# Fitting a minibinder to a bacterial UPF0033 domain

A protein surface that mixes hydrocarbon side chains with polar and charged groups poses a double problem. A binder has to cover the oily parts closely, while leaving the polar groups either a partner or access to water. The target here, a bacterial UPF0033 domain-containing protein, presents such a surface along its helices and an adjoining loop.

Target sequence: MDHGNEIFDLRGQICPSTLLTALKKVNEKKEQLKDGLILEFKVDNRDAINTIPESATRMGYRFDVEKSHGFYKIKIYK

Starting minibinder, 84 residues: SMLRNEIRRAVAEARPGSARDMTRFILLAYELATTSPDPLGAASIIEDGIATLRRKHRHFPRDQESLGRLADIVSDIRRDALAN

All structures and outcomes below are computed predictions, with no experiment behind them. Each step is compared with the parent sequence, meaning the best design up to that point, and every replacement is in the binder.

## Step 1: L70W

Binder Leu70, in helix 4, only grazes target Leu20. Would L70W be worth keeping for binding purposes?

Result: Not especially; predicted binding barely changes, and Leu70 stays. Trp70 and binder Ile73 both rest against target Leu20, while binder Thr23 meets target Cys15. These added contacts bring no evident advantage.

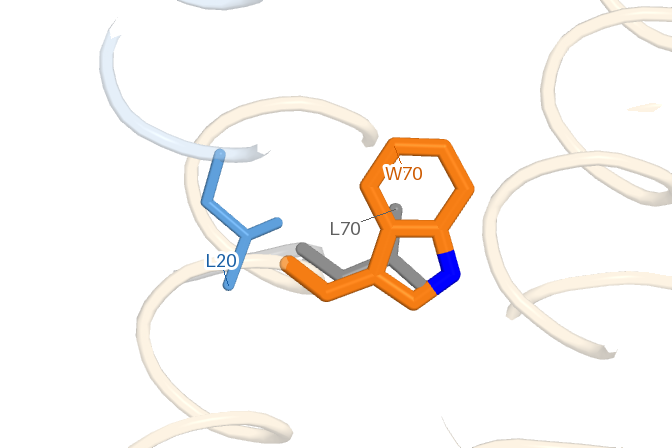
L70W beside target Leu20, with the old side chain gray, the new one orange and the target residue blue. Dashes in these pictures mark polar contacts in a single prediction; the text goes by what most predictions agree on, which may be fewer bonds.

## Step 2: R69E

Binder Arg69, in helix 4, hydrogen-bonds to target Ser17 and Thr21 and lies against Leu20. True or false: would R69E favor binding relative to the parent sequence?

Result: False; it is predicted to disfavor binding and is dropped. Glu69 still touches target Leu20 but loses the hydrogen bonds, and binder Asp76 now sits near the like-charged target Glu28. Extra negative charge on an already acidic stretch of helix may compound the loss of those bonds.

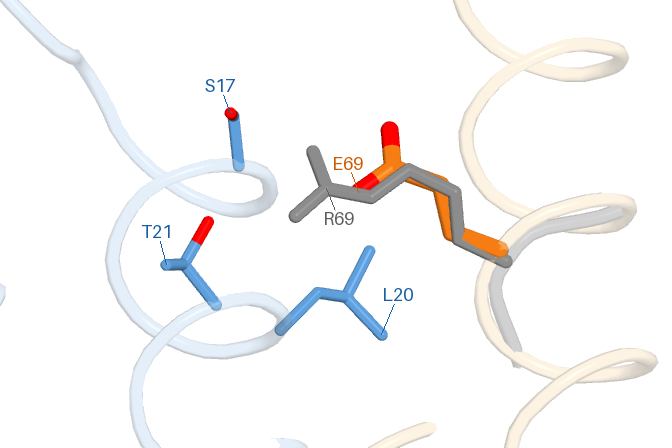
R69E with target Ser17, Leu20 and Thr21.

## Step 3: I26Q

Binder Ile26, in helix 2, nestles against target Pro16, Leu19 and Leu20. Is the I26Q variant at least as good as the parent sequence?

Result: No, its predicted binding falls far short, so Ile26 stays. No reliable bound arrangement emerges from which to read new contacts. A polar amide probably gives up water at this hydrocarbon patch without finding hydrogen-bond partners in return.

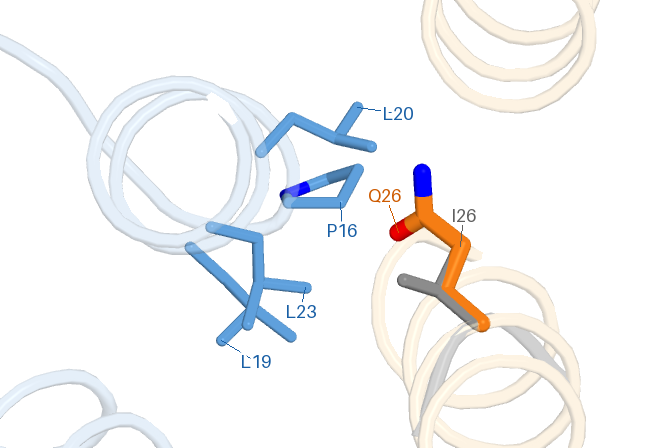
I26Q laid onto the parent sequence's pose, with target Pro16, Leu19, Leu20 and Leu23.

## Step 4: I26W

I26W puts a large aromatic ring where isoleucine meets target Pro16, Leu19 and Leu20. Would this replacement be worth adopting?

Result: No, predicted binding declines sharply, and it is discarded. Again the binder cannot be placed on the target with confidence. Tryptophan is largely hydrophobic, so the likely trouble is that its broad, rigid ring does not fit.

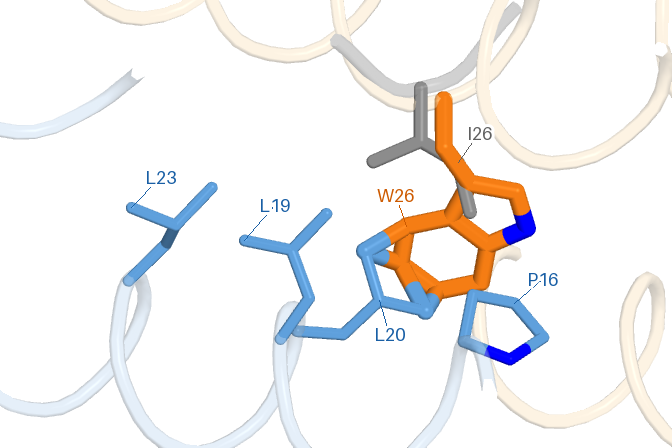
I26W with target Pro16, Leu19, Leu20 and Leu23.

## Step 5: L70Y

L70Y substitutes a phenol ring for the leucine that lightly brushes target Leu20. True or false: would it favor binding?

Result: False; modelled binding weakens, and Leu70 remains. Tyr70 and binder Ile73 both contact target Leu20, much as in the tryptophan variant. The larger tryptophan is tolerated, so size alone is an unlikely cause, and the contacts do not explain the difference.

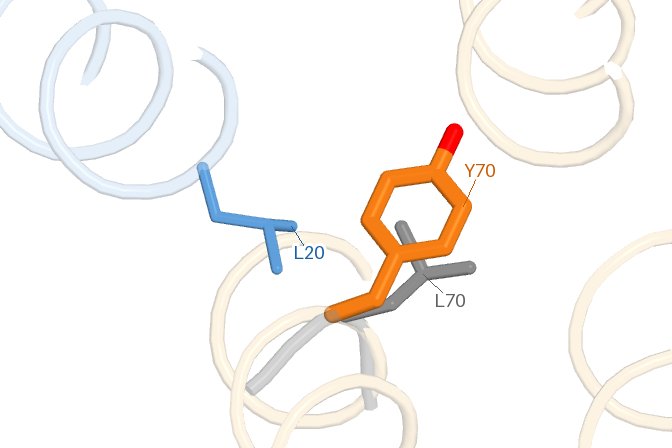
L70Y beside target Leu20.

## Step 6: D72G

Binder Asp72, in helix 4, forms a salt bridge with target Lys24. If the parent sequence sets the bar, does D72G clear it?

Result: Yes, it about matches it in predicted binding, though a tie is not carried forward. Gly72 makes no lasting contact with the target. The bridge may be dispensable because binder Asp76 also pairs with target Lys24.

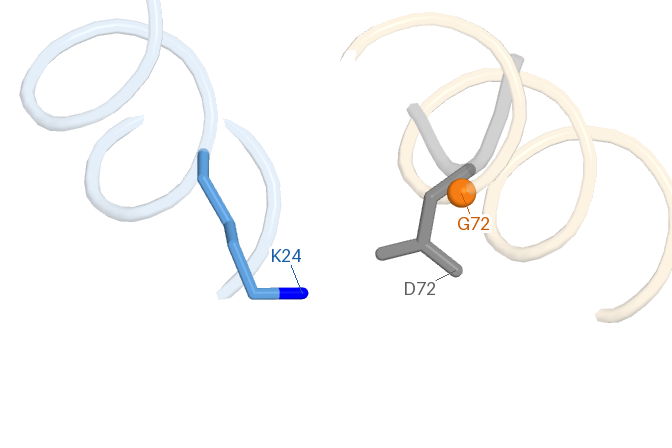
D72G beside target Lys24.

## Step 7: I26L

I26L exchanges the isoleucine touching target Pro16, Leu19 and Leu20 for its isomer. Would that exchange be worth keeping?

Result: No, computed binding drops steeply, and Ile26 is retained. Leu26 reaches target Pro16 and Leu20 but loses Leu19. Since size and hydrophobicity hardly change, the fit seems to depend on where the side chain branches, which in isoleucine is next to the backbone.

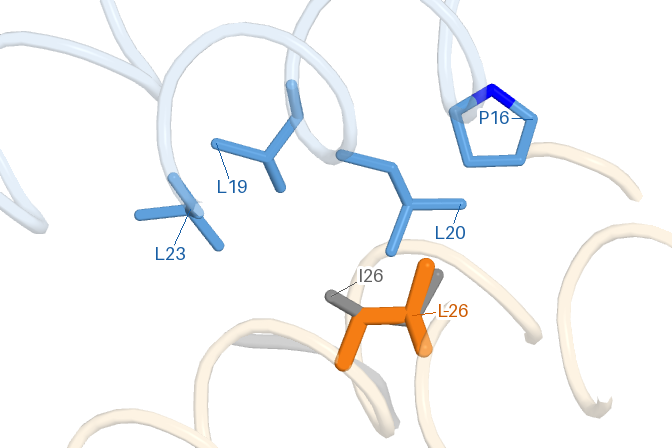
I26L with target Pro16, Leu19, Leu20 and Leu23.

## Step 8: T23E

Binder Thr23, in helix 2, skims target Cys15, Pro16, Leu19 and Thr51. True or false: would T23E favor binding?

Result: False; predicted binding is essentially unaffected, and the replacement is set aside. Glu23 lies against target Cys15 and Leu19, and binder Ala19 also meets Cys15. However, the new carboxylate approaches target Asp47, and that repulsion may cancel the benefit of closer packing.

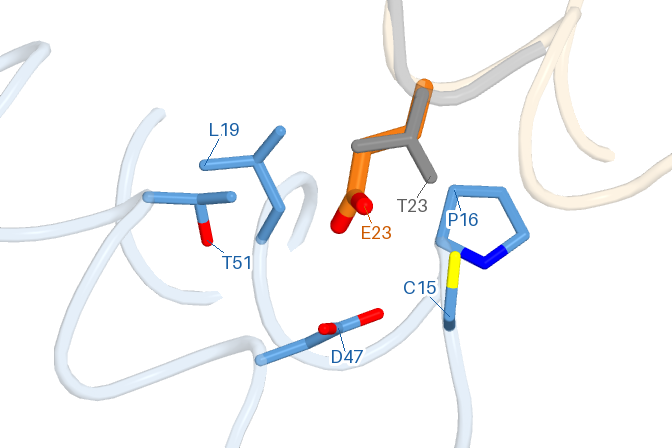
T23E with target Cys15, Pro16, Leu19, Asp47 and Thr51.

## Step 9: I46V

Binder Ile46, in helix 3, has no persistent contact with the target. Does I46V, which shortens it by a carbon, at least equal the parent sequence?

Result: Yes, and it surpasses it in predicted binding, so I46V joins the parent sequence. Val46 makes no regular target contact either, leaving the gain unexplained by the interface. A change in how the binder's own helices settle together is one possibility.

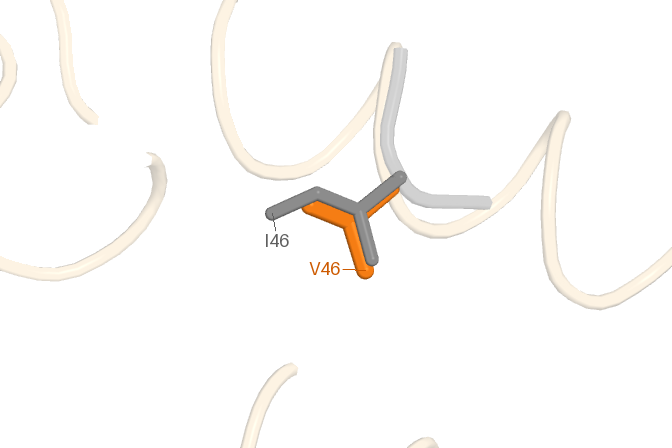
I46V, with no target residue near enough to be drawn.

## Step 10: R69W

R69W removes the arginine that hydrogen-bonds to target Ser17 and Thr21 and leans on Leu20. Would it be worth adopting?

Result: No, predicted binding declines greatly, and Arg69 stays. Trp69 contacts target Leu20 and Lys24 but forms neither hydrogen bond. A rigid, bulky ring may sit poorly where a flexible chain can follow the surface.

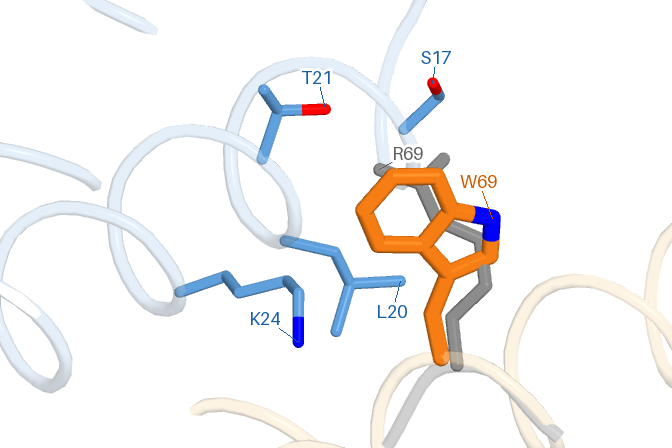
R69W with target Ser17, Leu20, Thr21 and Lys24.

## Step 11: I73V/I77K

In helix 4, binder Ile73 rests on target Leu20, Leu23 and Lys24, while binder Ile77 just reaches target Asn27. True or false: would I73V/I77K favor binding?

Result: False; the pair is predicted to disfavor binding strongly and is rejected. Val73 only brushes target Asn27, and Lys77 only brushes Asn27 and Met59. Binder Ile26 also loses target Leu19, and the salt bridge from binder Asp80 to target Lys30 disappears. Reduced hydrophobic bulk, the new charge or both may loosen the interface, but their effects cannot be separated here.

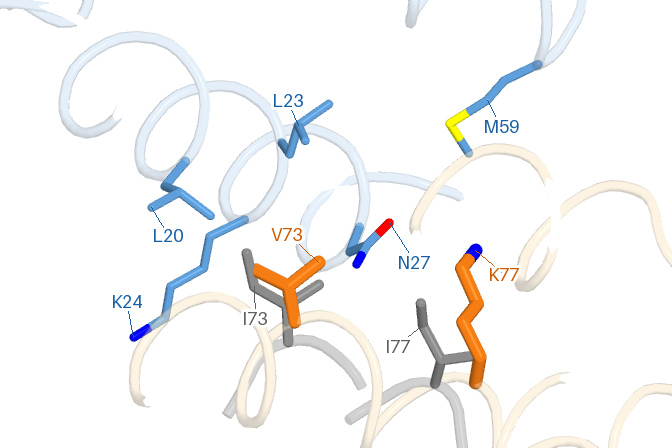
I73V/I77K with target Leu20, Leu23, Lys24, Asn27 and Met59.

## Step 12: L27I

Binder Leu27, in helix 2, sits against target Leu19 and Thr51. Is the L27I variant at least as good as the parent sequence?

Result: Yes, and its predicted binding is far better, so L27I is carried forward. Ile27 keeps target Leu19 and now lies against Glu54, Ser55 and Arg58. Binder Thr23 settles on target Thr51, while binder Tyr30 meets target Asn27 and hydrogen-bonds to its backbone. Moving the branch point probably lets helix 2 seat more snugly, benefiting neighboring turns too.

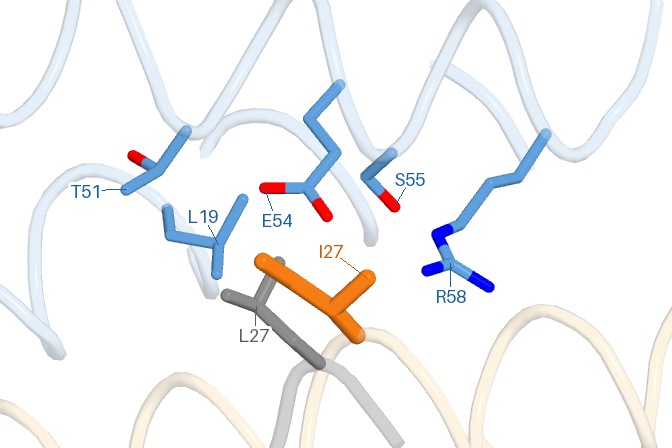
L27I with target Leu19, Thr51, Glu54, Ser55 and Arg58.

## Step 13: I27Q/R69S

Binder Ile27 touches target Leu19, Glu54, Ser55 and Arg58, and binder Arg69 engages target Ser17, Leu20 and Thr21. Would I27Q/R69S be worth keeping?

Result: Not especially; modelled binding hardly moves, and the parent sequence stands. Gln27 retains target Leu19 and hydrogen-bonds to Glu54, Ser55 and the Thr51 backbone. Ser69 touches target Leu20 without arginine's hydrogen bonds.

Elsewhere, binder Met22 and Leu70 gain target Pro16 and Leu20 respectively, binder Ile26 loses target Leu19, and binder Asp76 nears target Glu28. Gains may balance losses, or each replacement may be close to neutral.

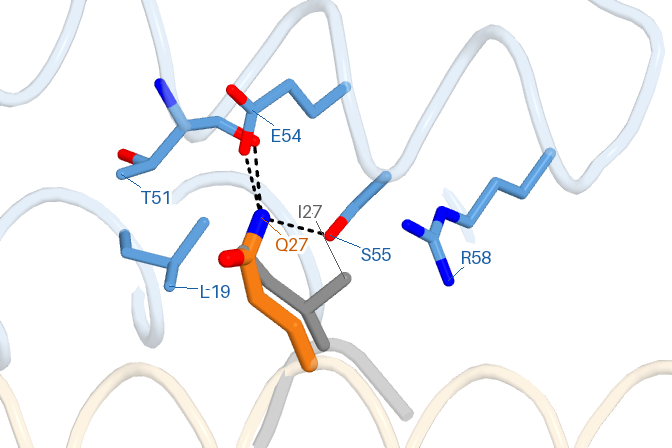
I27Q with target Leu19, Thr51, Glu54, Ser55 and Arg58.

## Step 14: T23V/I45F

Binder Thr23 contacts target Thr51, whereas binder Ile45, in helix 3, has no stable target contact. True or false: would T23V/I45F favor binding?

Result: True; predicted binding improves, and both replacements enter the parent sequence. Val23 fits against target Pro16, Leu19 and Thr51, Phe45 stays off the interface, and binder Asp76 comes near the like-charged target Glu28. Trading threonine's hydroxyl for a methyl plausibly suits this mostly nonpolar patch. Phe45 could also act through the binder's fold, so neither earns the credit alone.

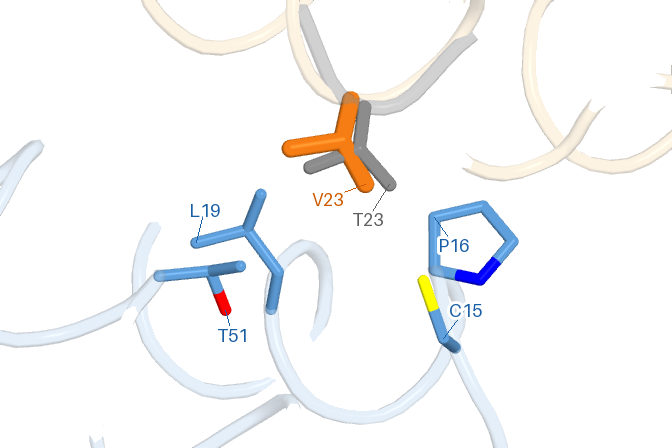
T23V with target Cys15, Pro16, Leu19 and Thr51.

## Step 15: R69L/D80E

Binder Arg69 hydrogen-bonds to target Ser17 and Thr21 and touches Leu20; farther along helix 4, binder Asp80 pairs with target Lys30. Does R69L/D80E meet the standard of the parent sequence?

Result: Yes, it is about level in predicted binding, and is not adopted. Leu69 keeps only target Leu20, while Glu80 preserves the salt bridge and adds a hydrogen bond to target Asn27. Binder Leu70 and Ile73 gain target Leu20, and binder Thr34 loses target Met59. Arginine's hydrogen bonds appear replaceable, at least alongside these other changes.

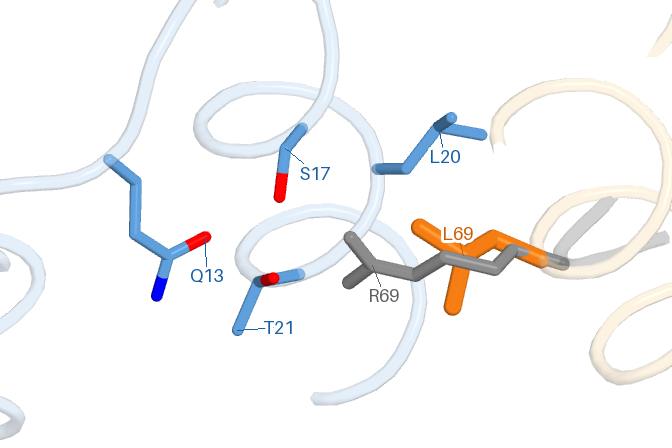
R69L with target Gln13, Ser17, Leu20 and Thr21.

## Step 16: S66D

Binder Ser66, in helix 4, makes glancing contact with target Pro16 and Leu20. Would S66D be worth adopting?

Result: Not especially; computed binding is much the same, so Ser66 remains. Asp66 sits more firmly against both target residues, but a carboxylate probably gains little from nonpolar neighbors.

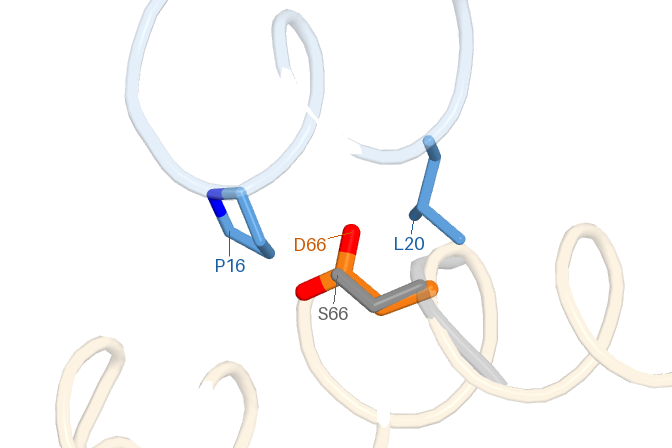
S66D with target Pro16 and Leu20.

## Step 17: V23I

Binder Val23 lies against target Pro16, Leu19 and Thr51. True or false: would lengthening it with V23I favor binding?

Result: False; predicted binding is about unchanged, and Val23 stays. Ile23 keeps target Pro16 and Thr51 but trades Leu19 for Cys15. Binder Ala19 shifts from target Cys15 to Pro16, which binder Ile26 no longer contacts. The extra carbon seems to redistribute packing without improving it.

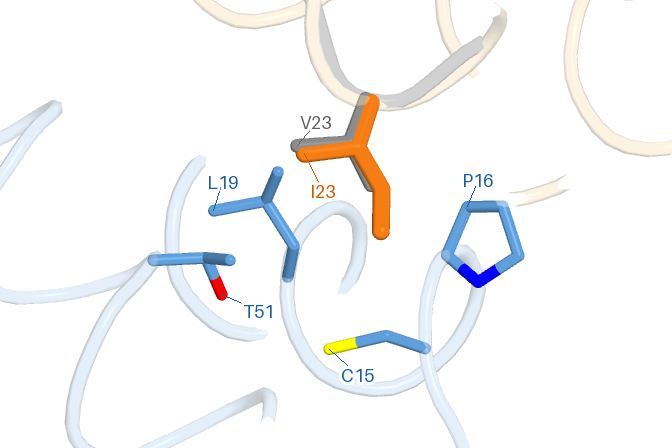
V23I with target Cys15, Pro16, Leu19 and Thr51.

## Step 18: A19S

Binder Ala19, in helix 2, touches Cys15 in the target's loop. Does A19S do at least as well as the parent sequence?

Result: Yes, it roughly matches it in predicted binding, and Ala19 is kept. Ser19 holds the same contact, suggesting that either small side chain fits.

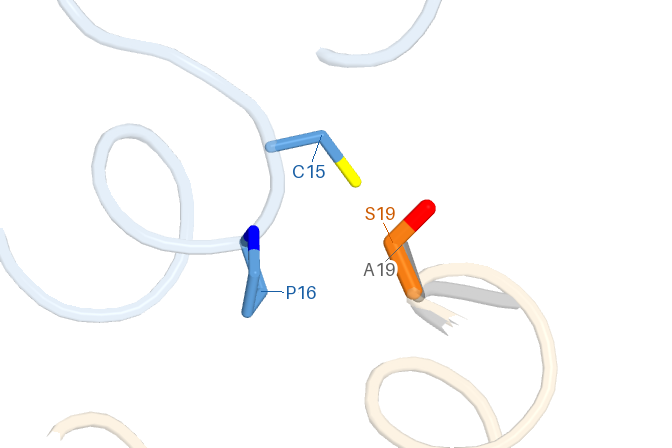
A19S with target Cys15 and Pro16.

## The best design

The best design is the one from step 14, carrying T23V/L27I/I45F/I46V. Its predicted binding is far better than that of the start, and its interface is modelled with confidence.

Final sequence: SMLRNEIRRAVAEARPGSARDMVRFIILAYELATTSPDPLGAASFVEDGIATLRRKHRHFPRDQESLGRLADIVSDIRRDALAN

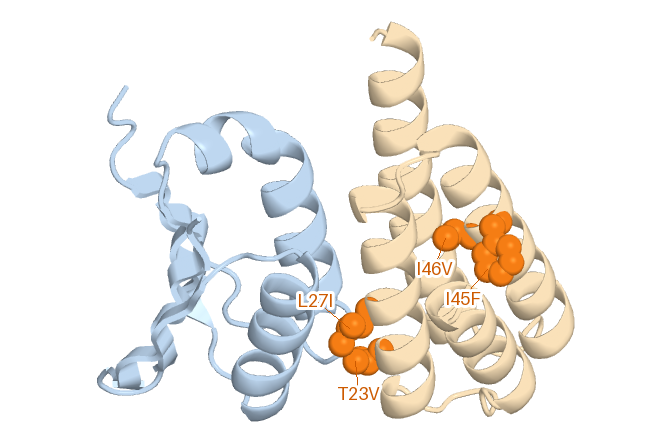
The whole final complex, with the target pale blue, the binder pale orange and the side chains that differ from the start as orange spheres.

## What this target wants from a binder

The predictions favor a closely shaped hydrophobic face on binder helix 2. Position 26 calls for isoleucine against target Pro16, Leu19 and Leu20. Position 27 strongly prefers isoleucine to leucine, although glutamine is tolerated together with R69S. Valine or isoleucine serves at position 23, and alanine or serine at 19. Binder Tyr30 adds hydrogen bonds to the target backbone and binder Glu31 pairs with target Arg58, but neither is varied here.

On helix 4, the favored design keeps Ile73 against target Leu23 and Lys24, Ile77 against target Asn27, and acidic residues at 76 and 80 opposite target Lys24 and Lys30. Arginine suits position 69, with serine and leucine tolerated in paired replacements. Away from the interface, binder Val46 is favored, as is Phe45 in company with Val23.

The predictions argue against glutamine, tryptophan or even leucine at 26, glutamate or tryptophan at 69, tyrosine at 70, and the I73V/I77K pair. Overall, they favor side chains whose shape matches the target's hydrophobic patch over those that simply add bulk or contacts.